User: The target is pseudoazurin from Rhodobacterales, a small copper protein that carries electrons.

Target sequence: MAEGTVHEVQMLNKHPDDKKKKNVFMPDIVRAMPGDTIRFVSVDKGHNSVSDKNMMPEGAEGWESKLSKDFEVTLTVEGTYGYYCTPHRSLGMVGLILVGDPSSNYEACKAAKQKGKAKKVYKDIFERADAMLAAEG

Starting minibinder, 91 residues: MNLSRAEKREIVRRGRRDPEFALRFFQKMPREDQKTVKAILQMTDEAFANFKASMTPEEREEYSVKIMMWRVLIREARAGNSGLLNAAMSQ

Predicted structure:
């Protein structure tokens, strides 16, 4: 049996290519297959990863990592997953994972209520995710 | 929230004078906000400096009220009254 792919997501104080973008997951969109693992790396301290229960496919288990710790989660349920950093959520530190066929809850995730700067950040994320999915056919 | 600066200052003054008020204020915050405050206060100095630098002055002021209520509970625990902090942590 083949092992899934491990996708590294760095937790950063500043985006390496645009230092005006503070408190980011990089990449902030992960395209994954069922059985893949997301590895959140605490490159900078003061960040964690928490699944957004309003942005999860049915049947998936949530997660909440400890502050300033590396964390891995293996995702087997197809769908769309939103997540955030606890202290920086309203400041826009959010991300998106698309596992297999994301369509079951993709539109519900786009419609989910967001706090503060996360609204603008997710608008940008979903625009890029739309383009990514359209390119897949 | 939409509290005036004067209202924020009064809340801080009351919390400092009345640790039970500080506990009630903290417990009435949404659970997500409670988690945020706890996370902020567990940060290293460097991480906290980054958190502060990420906010507008208005955002810093709002968070400072929430943080001050938590700090009142810590002050009480350091003075030998850990019951208030324990109650806040058990939520």
């Amino acid at each position: 049996m083949a092992e899934g792919t491990v996708h590294e997501v760095q937790m950063l104080n500043k985006h390496p290519d645009d230092k005006k973008k503070k408190n980011v997951f990089m990449p902030d969109i992960v395209r994954a297959m069922p059985g893949d693992t997301i590895r959140f790396v605490s490159v900078d301290k003061g960040h964690n990863s928490v699944s957004d229960k309003n942005m999860m496919p049915e049947g998936a288990e949530g997660w909440e990592s400890k502050l300033s710790k590396d964390f891995e989660v293996t995702l087997t349920v197809e769908g769309t997953y939103g997540y955030y950093c606890t202290p920086h959520r309203s400041l826009g530190m959010v991300g998106l994972i698309l596992v297999g066929d994301p369509s079951s809850n993709y539109e519900a995730c786009k419609a989910a209520k967001q706090k503060g700067k996360a609204k603008k950040v997710y608008k940008d994320i979903f625009e890029r995710a739309d383009a990514m999915l359209a390119a897949e056919g | 929230m939409n509290l005036s600066r004067a209202e924020k200052r009064e809340i801080v003054r009351r919390g400092r004078r009345d640790p039970e008020f500080a506990l009630r204020f903290f417990q009435k915050m949404p659970r997500e906000d409670q988690k945020t405050v706890k996370a902020i206060l567990q940060m290293t100095d460097e991480a906290f400096a980054n958190f502060k630098a990420s906010m507008t002055p208005e955002e810093r002021e709002e968070y400072s009220v929430k943080i001050m209520m938590w700090r009142v509970l810590i002050r009480e625990a350091r003075a030998g009254n850990s019951g208030l902090l324990n109650a806040a942590m058990s939520q």

Where does the binder sit?

Advisor: It covers a site made mostly of loops, where the target's Pro87, His88 and Leu91 are accompanied by polar Asn13, Asn23 and Ser90 and basic residues such as Lys45, Arg89 and Lys117. All structures and effects of swaps discussed here are computed, not measured. Each variant is compared with the reference, the best design up to that point.

User: In which direction does F51V push binding?

Advisor: Sharply downward, in the prediction. Phe51, on binder helix 4, rests against the target's Pro87 and His88, whereas with valine the binder cannot be placed reliably. A short, beta-branched side chain probably fills this space poorly.

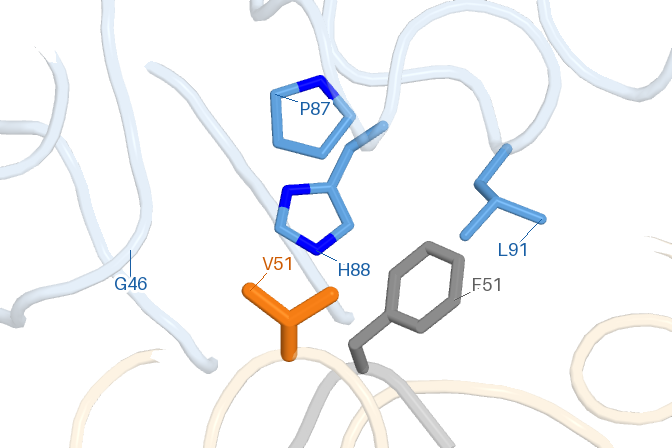
F51V, with the old side chain in gray, the new one in orange, and target Gly46, Pro87, His88 and Leu91 in blue. Here and below, any dashes link polar atoms that lie close in one sampled model; the text follows the consensus of the predictions, so the two can differ.

User: T44D/F51W would impair recognition of the target. True?

Advisor: Not true; predicted recognition improves, and this becomes the reference. Binder Trp51 keeps the packing against target Pro87 and His88 and adds a hydrogen bond to the Pro87 backbone. In a binder loop, Thr44 has no steady partner, while Asp44 grazes target Lys45, a complementary charge. Neighboring Met43 also gains contact with target Gly46. The swaps come together, so neither can take the credit alone.

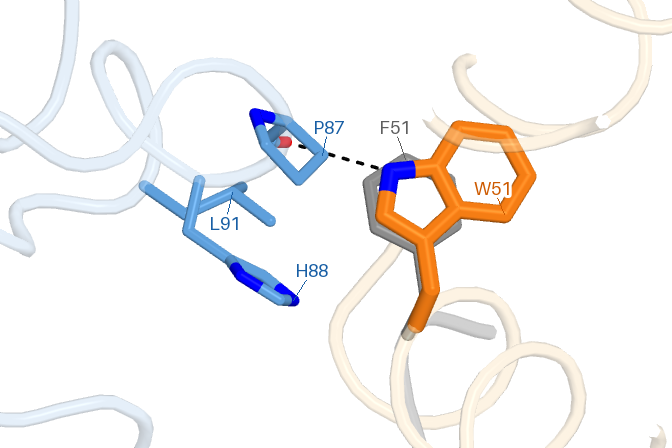
F51W beside target Pro87, His88 and Leu91.

User: If the M55R variant were made, would it lose grip?

Advisor: Yes, its predicted grip loosens greatly. Both side chains reach target Leu91 from a binder loop, but arginine brings a charge to a hydrophobic contact, which is probably costly. A salt bridge between binder Lys35 and target Glu64 also disappears.

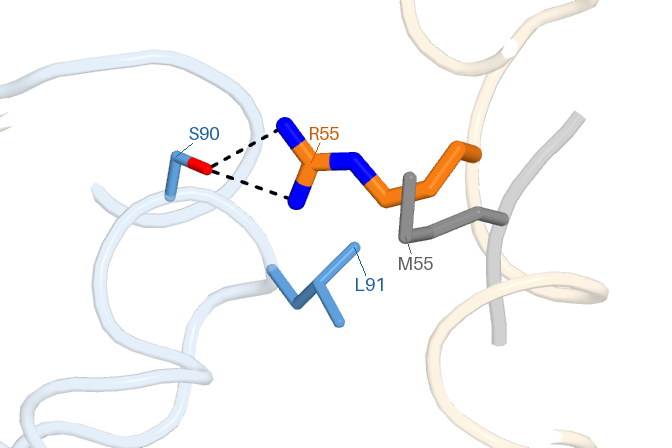
M55R beside target Ser90 and Leu91.

User: Is N50D predicted to strengthen or weaken binding?

Advisor: To weaken it. Asn50, on binder helix 4, lies against target Asn13 and hydrogen-bonds to it and to Asn23. Aspartate keeps only the bond to Asn13, perhaps because it can accept hydrogen bonds but cannot donate them as an amide does. Contacts gained elsewhere, including binder Glu59 with target Lys117, do not compensate.

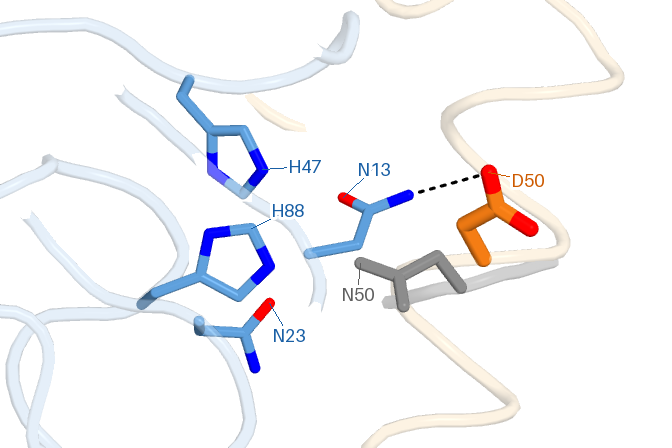
N50D among target Asn13, Asn23, His47 and His88.

User: True or false: relative to the reference, A53S would favor binding.

Advisor: False; predicted binding is about the same. Ala53, on binder helix 4, has no lasting target contact, and serine only brushes target Lys22, apparently too lightly to matter. Alanine stays.

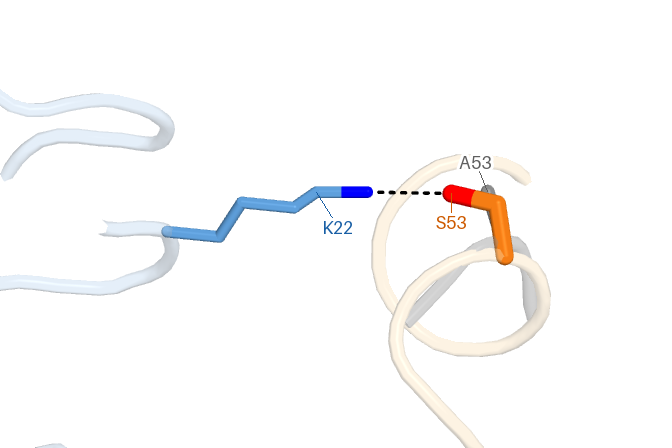
A53S near target Lys22.

User: My colleague thinks N50Y binds more poorly than the reference. Is that so?

Advisor: Yes, the prediction agrees with your colleague. Binder Tyr50 lies against target Asn13 and Lys14 and bonds to the Asn13 backbone, but loses asparagine's link to target Asn23. Aspartate loses that link too, which suggests it matters.

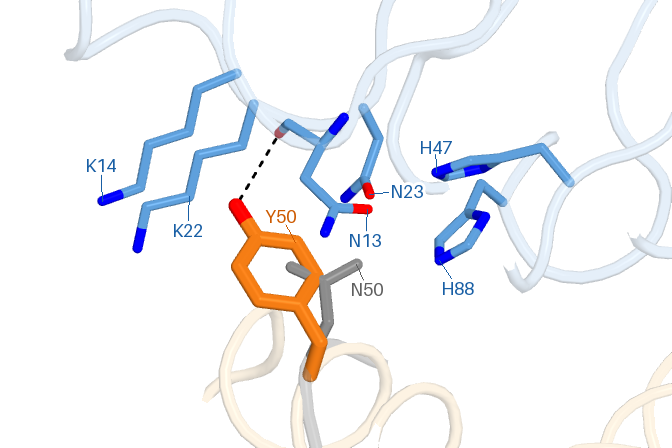
N50Y with target residues including Asn13, Lys14 and Asn23.

User: Which way does W70Y push binding?

Advisor: Strongly upward, as modelled, so it joins T44D/F51W in the reference. Neither tryptophan nor tyrosine at this position on binder helix 5 steadily touches the target. Elsewhere, binder Ala39, Ser54 and Glu59 gain packing against target Thr86, Lys22 and Leu91, respectively. Binder Glu32 and Met43 stop packing against target Arg89 and Gly46, and the bridge from binder Lys35 to target Glu64 goes. The smaller ring may let the helices settle differently, but no direct contact explains the gain.

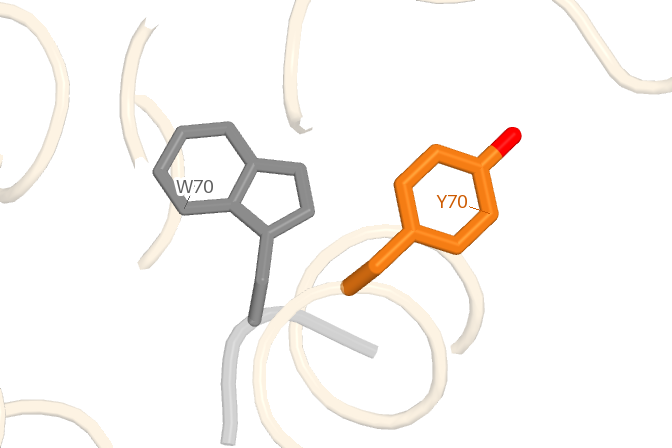
W70Y, with the old binder laid onto the new pose and no target residue close enough to draw.

User: R71E would impair recognition. True?

Advisor: Not true; predicted recognition holds steady. Neither side chain at this position on binder helix 5 engages the target, which may be why reversing the charge is tolerated. The reference keeps Arg71.

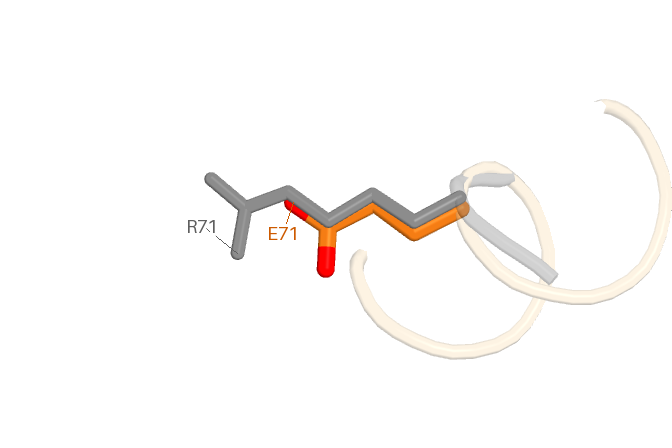
R71E, with no target residue near enough to show.

User: Would the M43I variant lose grip on the target?

Advisor: Yes, its computed grip loosens drastically. Met43 reaches from a binder loop to target Pro87, and with isoleucine no trustworthy bound arrangement emerges. Methionine's flexible, unbranched chain may fit where a branched one cannot.

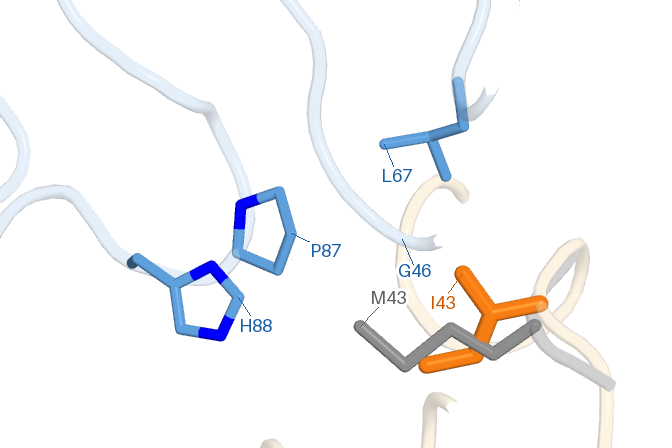
M43I with target Gly46, Leu67, Pro87 and His88.

User: Is D44M predicted to strengthen or weaken binding?

Advisor: To weaken it greatly. In the current reference, binder Asp44 forms a salt bridge with target Lys45. Uncharged methionine cannot replace that pairing and finds no steady partner of its own.

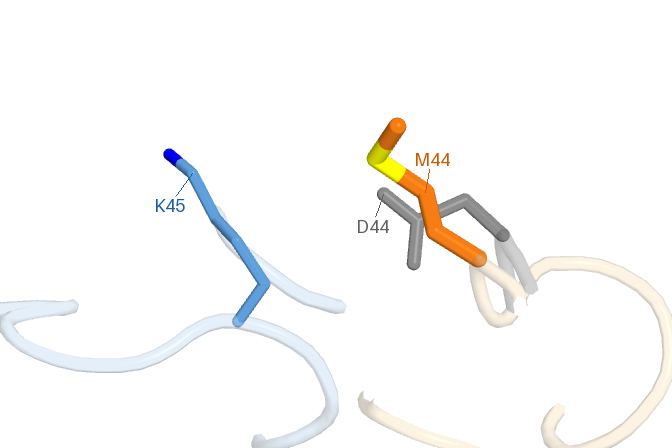
D44M near target Lys45.

User: True or false: D44E would favor binding over the reference.

Advisor: False; it is predicted to disfavor binding. Glutamate keeps the charge yet loses the bridge to target Lys45, and contacts gained between binder Asn50 and target Asn13 do not make up for it. The extra length probably misplaces the carboxylate.

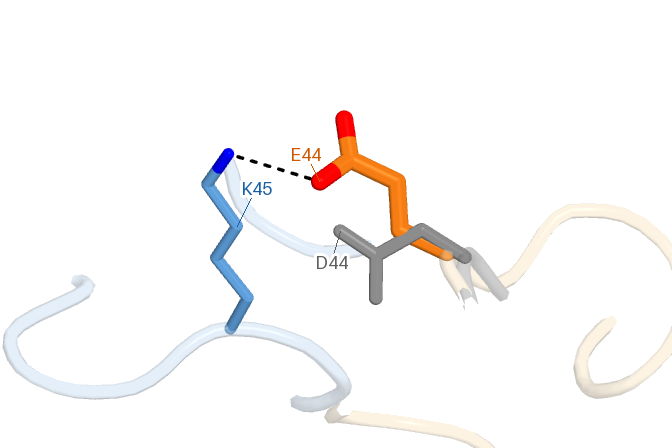
D44E near target Lys45.

User: My colleague expects D44L to bind more poorly than the reference. Do you agree?

Advisor: Yes, predicted binding is far poorer. Leucine, which branches at the same atom as aspartate but has no charge, makes no steady contact in place of the bridge to target Lys45. Taken together, these swaps suggest that both charge and reach count at binder position 44.

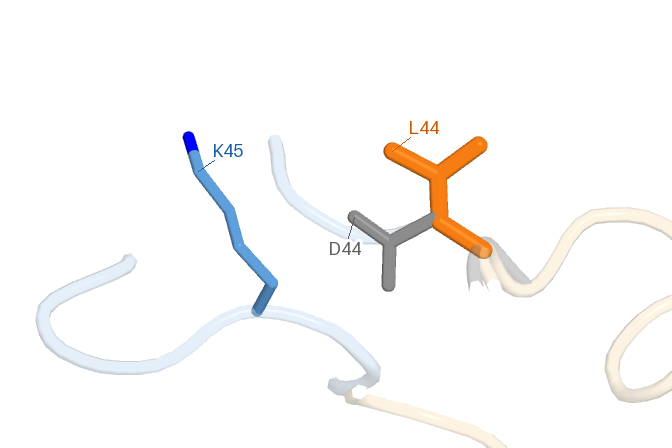
D44L near target Lys45.

User: In which direction does Y63F move binding?

Advisor: Downward, by prediction. Tyr63, on binder helix 5, hydrogen-bonds to target Ser90, while phenylalanine lacks the hydroxyl and has no steady target contact. The interface also shifts: among other changes, binder Thr36 engages target Thr86 and Pro87, and binder Glu59 leaves target Leu91. The hydroxyl seems to help hold this helix in place.

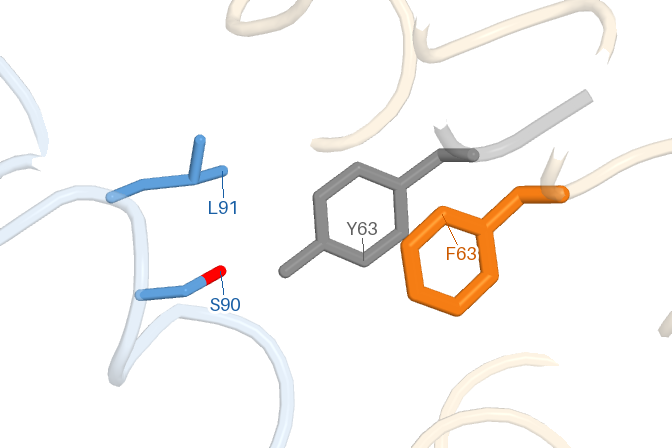
Y63F beside target Ser90 and Leu91.

User: Q42P would impair recognition of the target. True?

Advisor: True, predicted recognition is badly impaired. Gln42, on binder helix 3, only skims target Leu67, so proline's loss of that touch seems too small a cause. Proline more likely distorts the backbone just before binder Met43 and Asp44. Although some contacts form, binder Ser54 loses target Lys22, and binder Glu59 loses target Leu91 and Lys117.

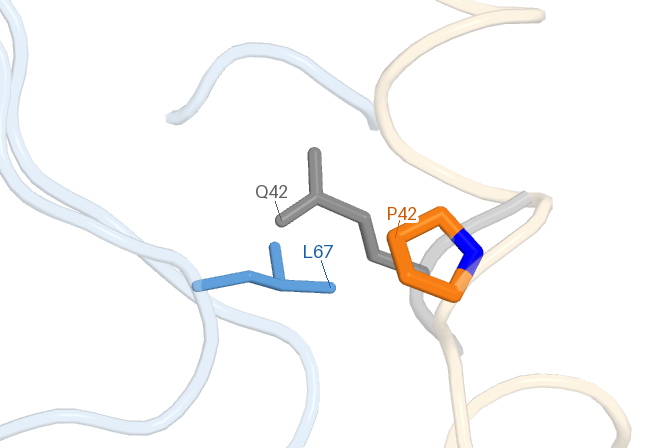
Q42P near target Leu67.

User: If E32K/A39M were made, would it lose grip?

Advisor: Yes, its grip is expected to loosen a great deal. Both swaps lie on binder helix 3. Glu32 forms salt bridges with target Arg89 and Lys115, whereas lysine puts a like charge near Lys115. Binder Met39 keeps alanine's contacts with target Thr86 and Pro87 and extends to Asn48 and Leu67. Repulsion is a plausible cause, but crowding by methionine could contribute, and the pair cannot be separated here.

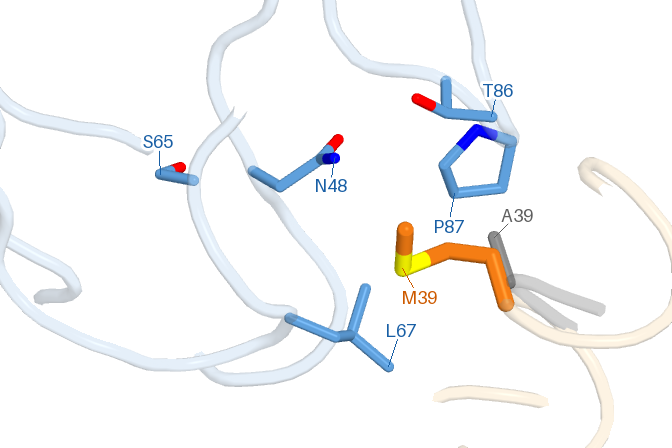
A39M among target Asn48, Ser65, Leu67, Thr86 and Pro87.

User: Is W51L predicted to strengthen or weaken binding?

Advisor: To strengthen it, and the swap enters the reference. Binder Leu51 gives up tryptophan's packing and hydrogen bond with target Pro87 but stays against His88. Meanwhile, binder Met43 regains target Gly46, and binder Asn50 regains target Asn13. Leucine may be long enough to reach His88 yet compact enough to let its neighbors settle. Valine may be too short, though it was tried in the starting design.

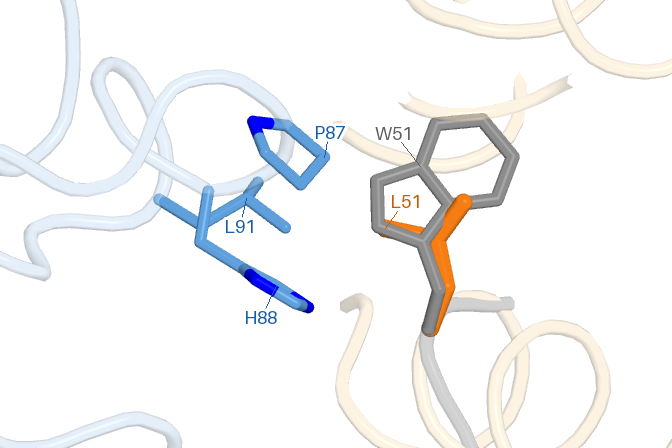
W51L beside target Pro87, His88 and Leu91.

User: True or false: relative to that reference, Y63L would favor binding.

Advisor: False; it heavily disfavors predicted binding. Binder Tyr63 now hydrogen-bonds to target Ser90 and the Pro87 backbone while leaning on Leu91. Leucine keeps none of this, and binder Ala39 and Met43 lose packing as well. Both the ring's reach and its hydroxyl appear useful.

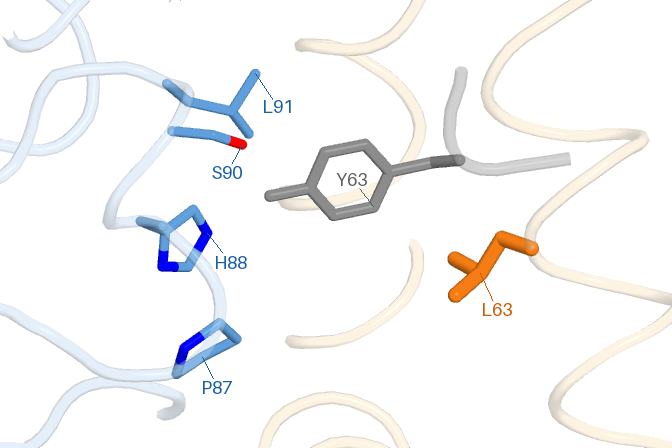
Y63L with target Pro87, His88, Ser90 and Leu91.

User: Which design comes out best overall?

Advisor: The one carrying T44D/F51L/W70Y relative to the start. Its predicted binding is far better, and its interface is modelled with confidence.

Final sequence: MNLSRAEKREIVRRGRRDPEFALRFFQKMPREDQKTVKAILQMDDEAFANLKASMTPEEREEYSVKIMMYRVLIREARAGNSGLLNAAMSQ

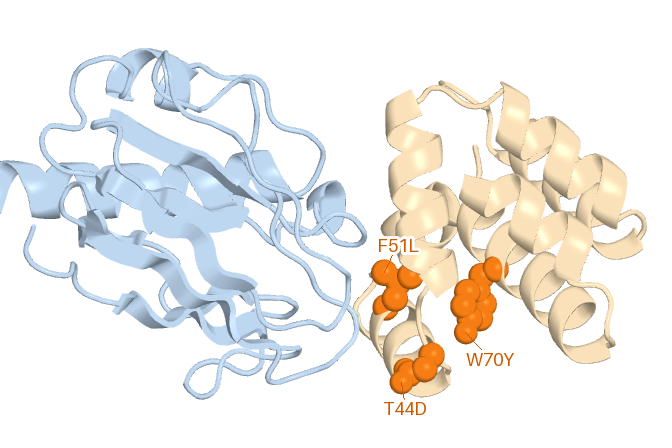
The final complex, with the target in pale blue, the binder in pale orange and the side chains that differ from the start as orange spheres.

User: What does this target want from a binder?

Advisor: The predictions favor a fitted nonpolar center, with binder Ala39, Met43, Leu51 and Met55 covering target Thr86, Pro87, His88 and Leu91. Around it they favor hydrogen bonds: an amide at binder position 50 for target Asn13 and Asn23, and tyrosine at binder position 63 for target Ser90 and the Pro87 backbone. Acidic binder residues Glu32, Asp44 and Glu59 suit the site's basic side chains, with short aspartate preferred at 44. Away from the interface, tyrosine is favored over tryptophan at binder position 70.

In the binder, the predictions argue against beta-branched side chains at 43 and 51, arginine at 55, proline at 42, hydrophobic replacements at 44 or 63, and the E32K/A39M pair.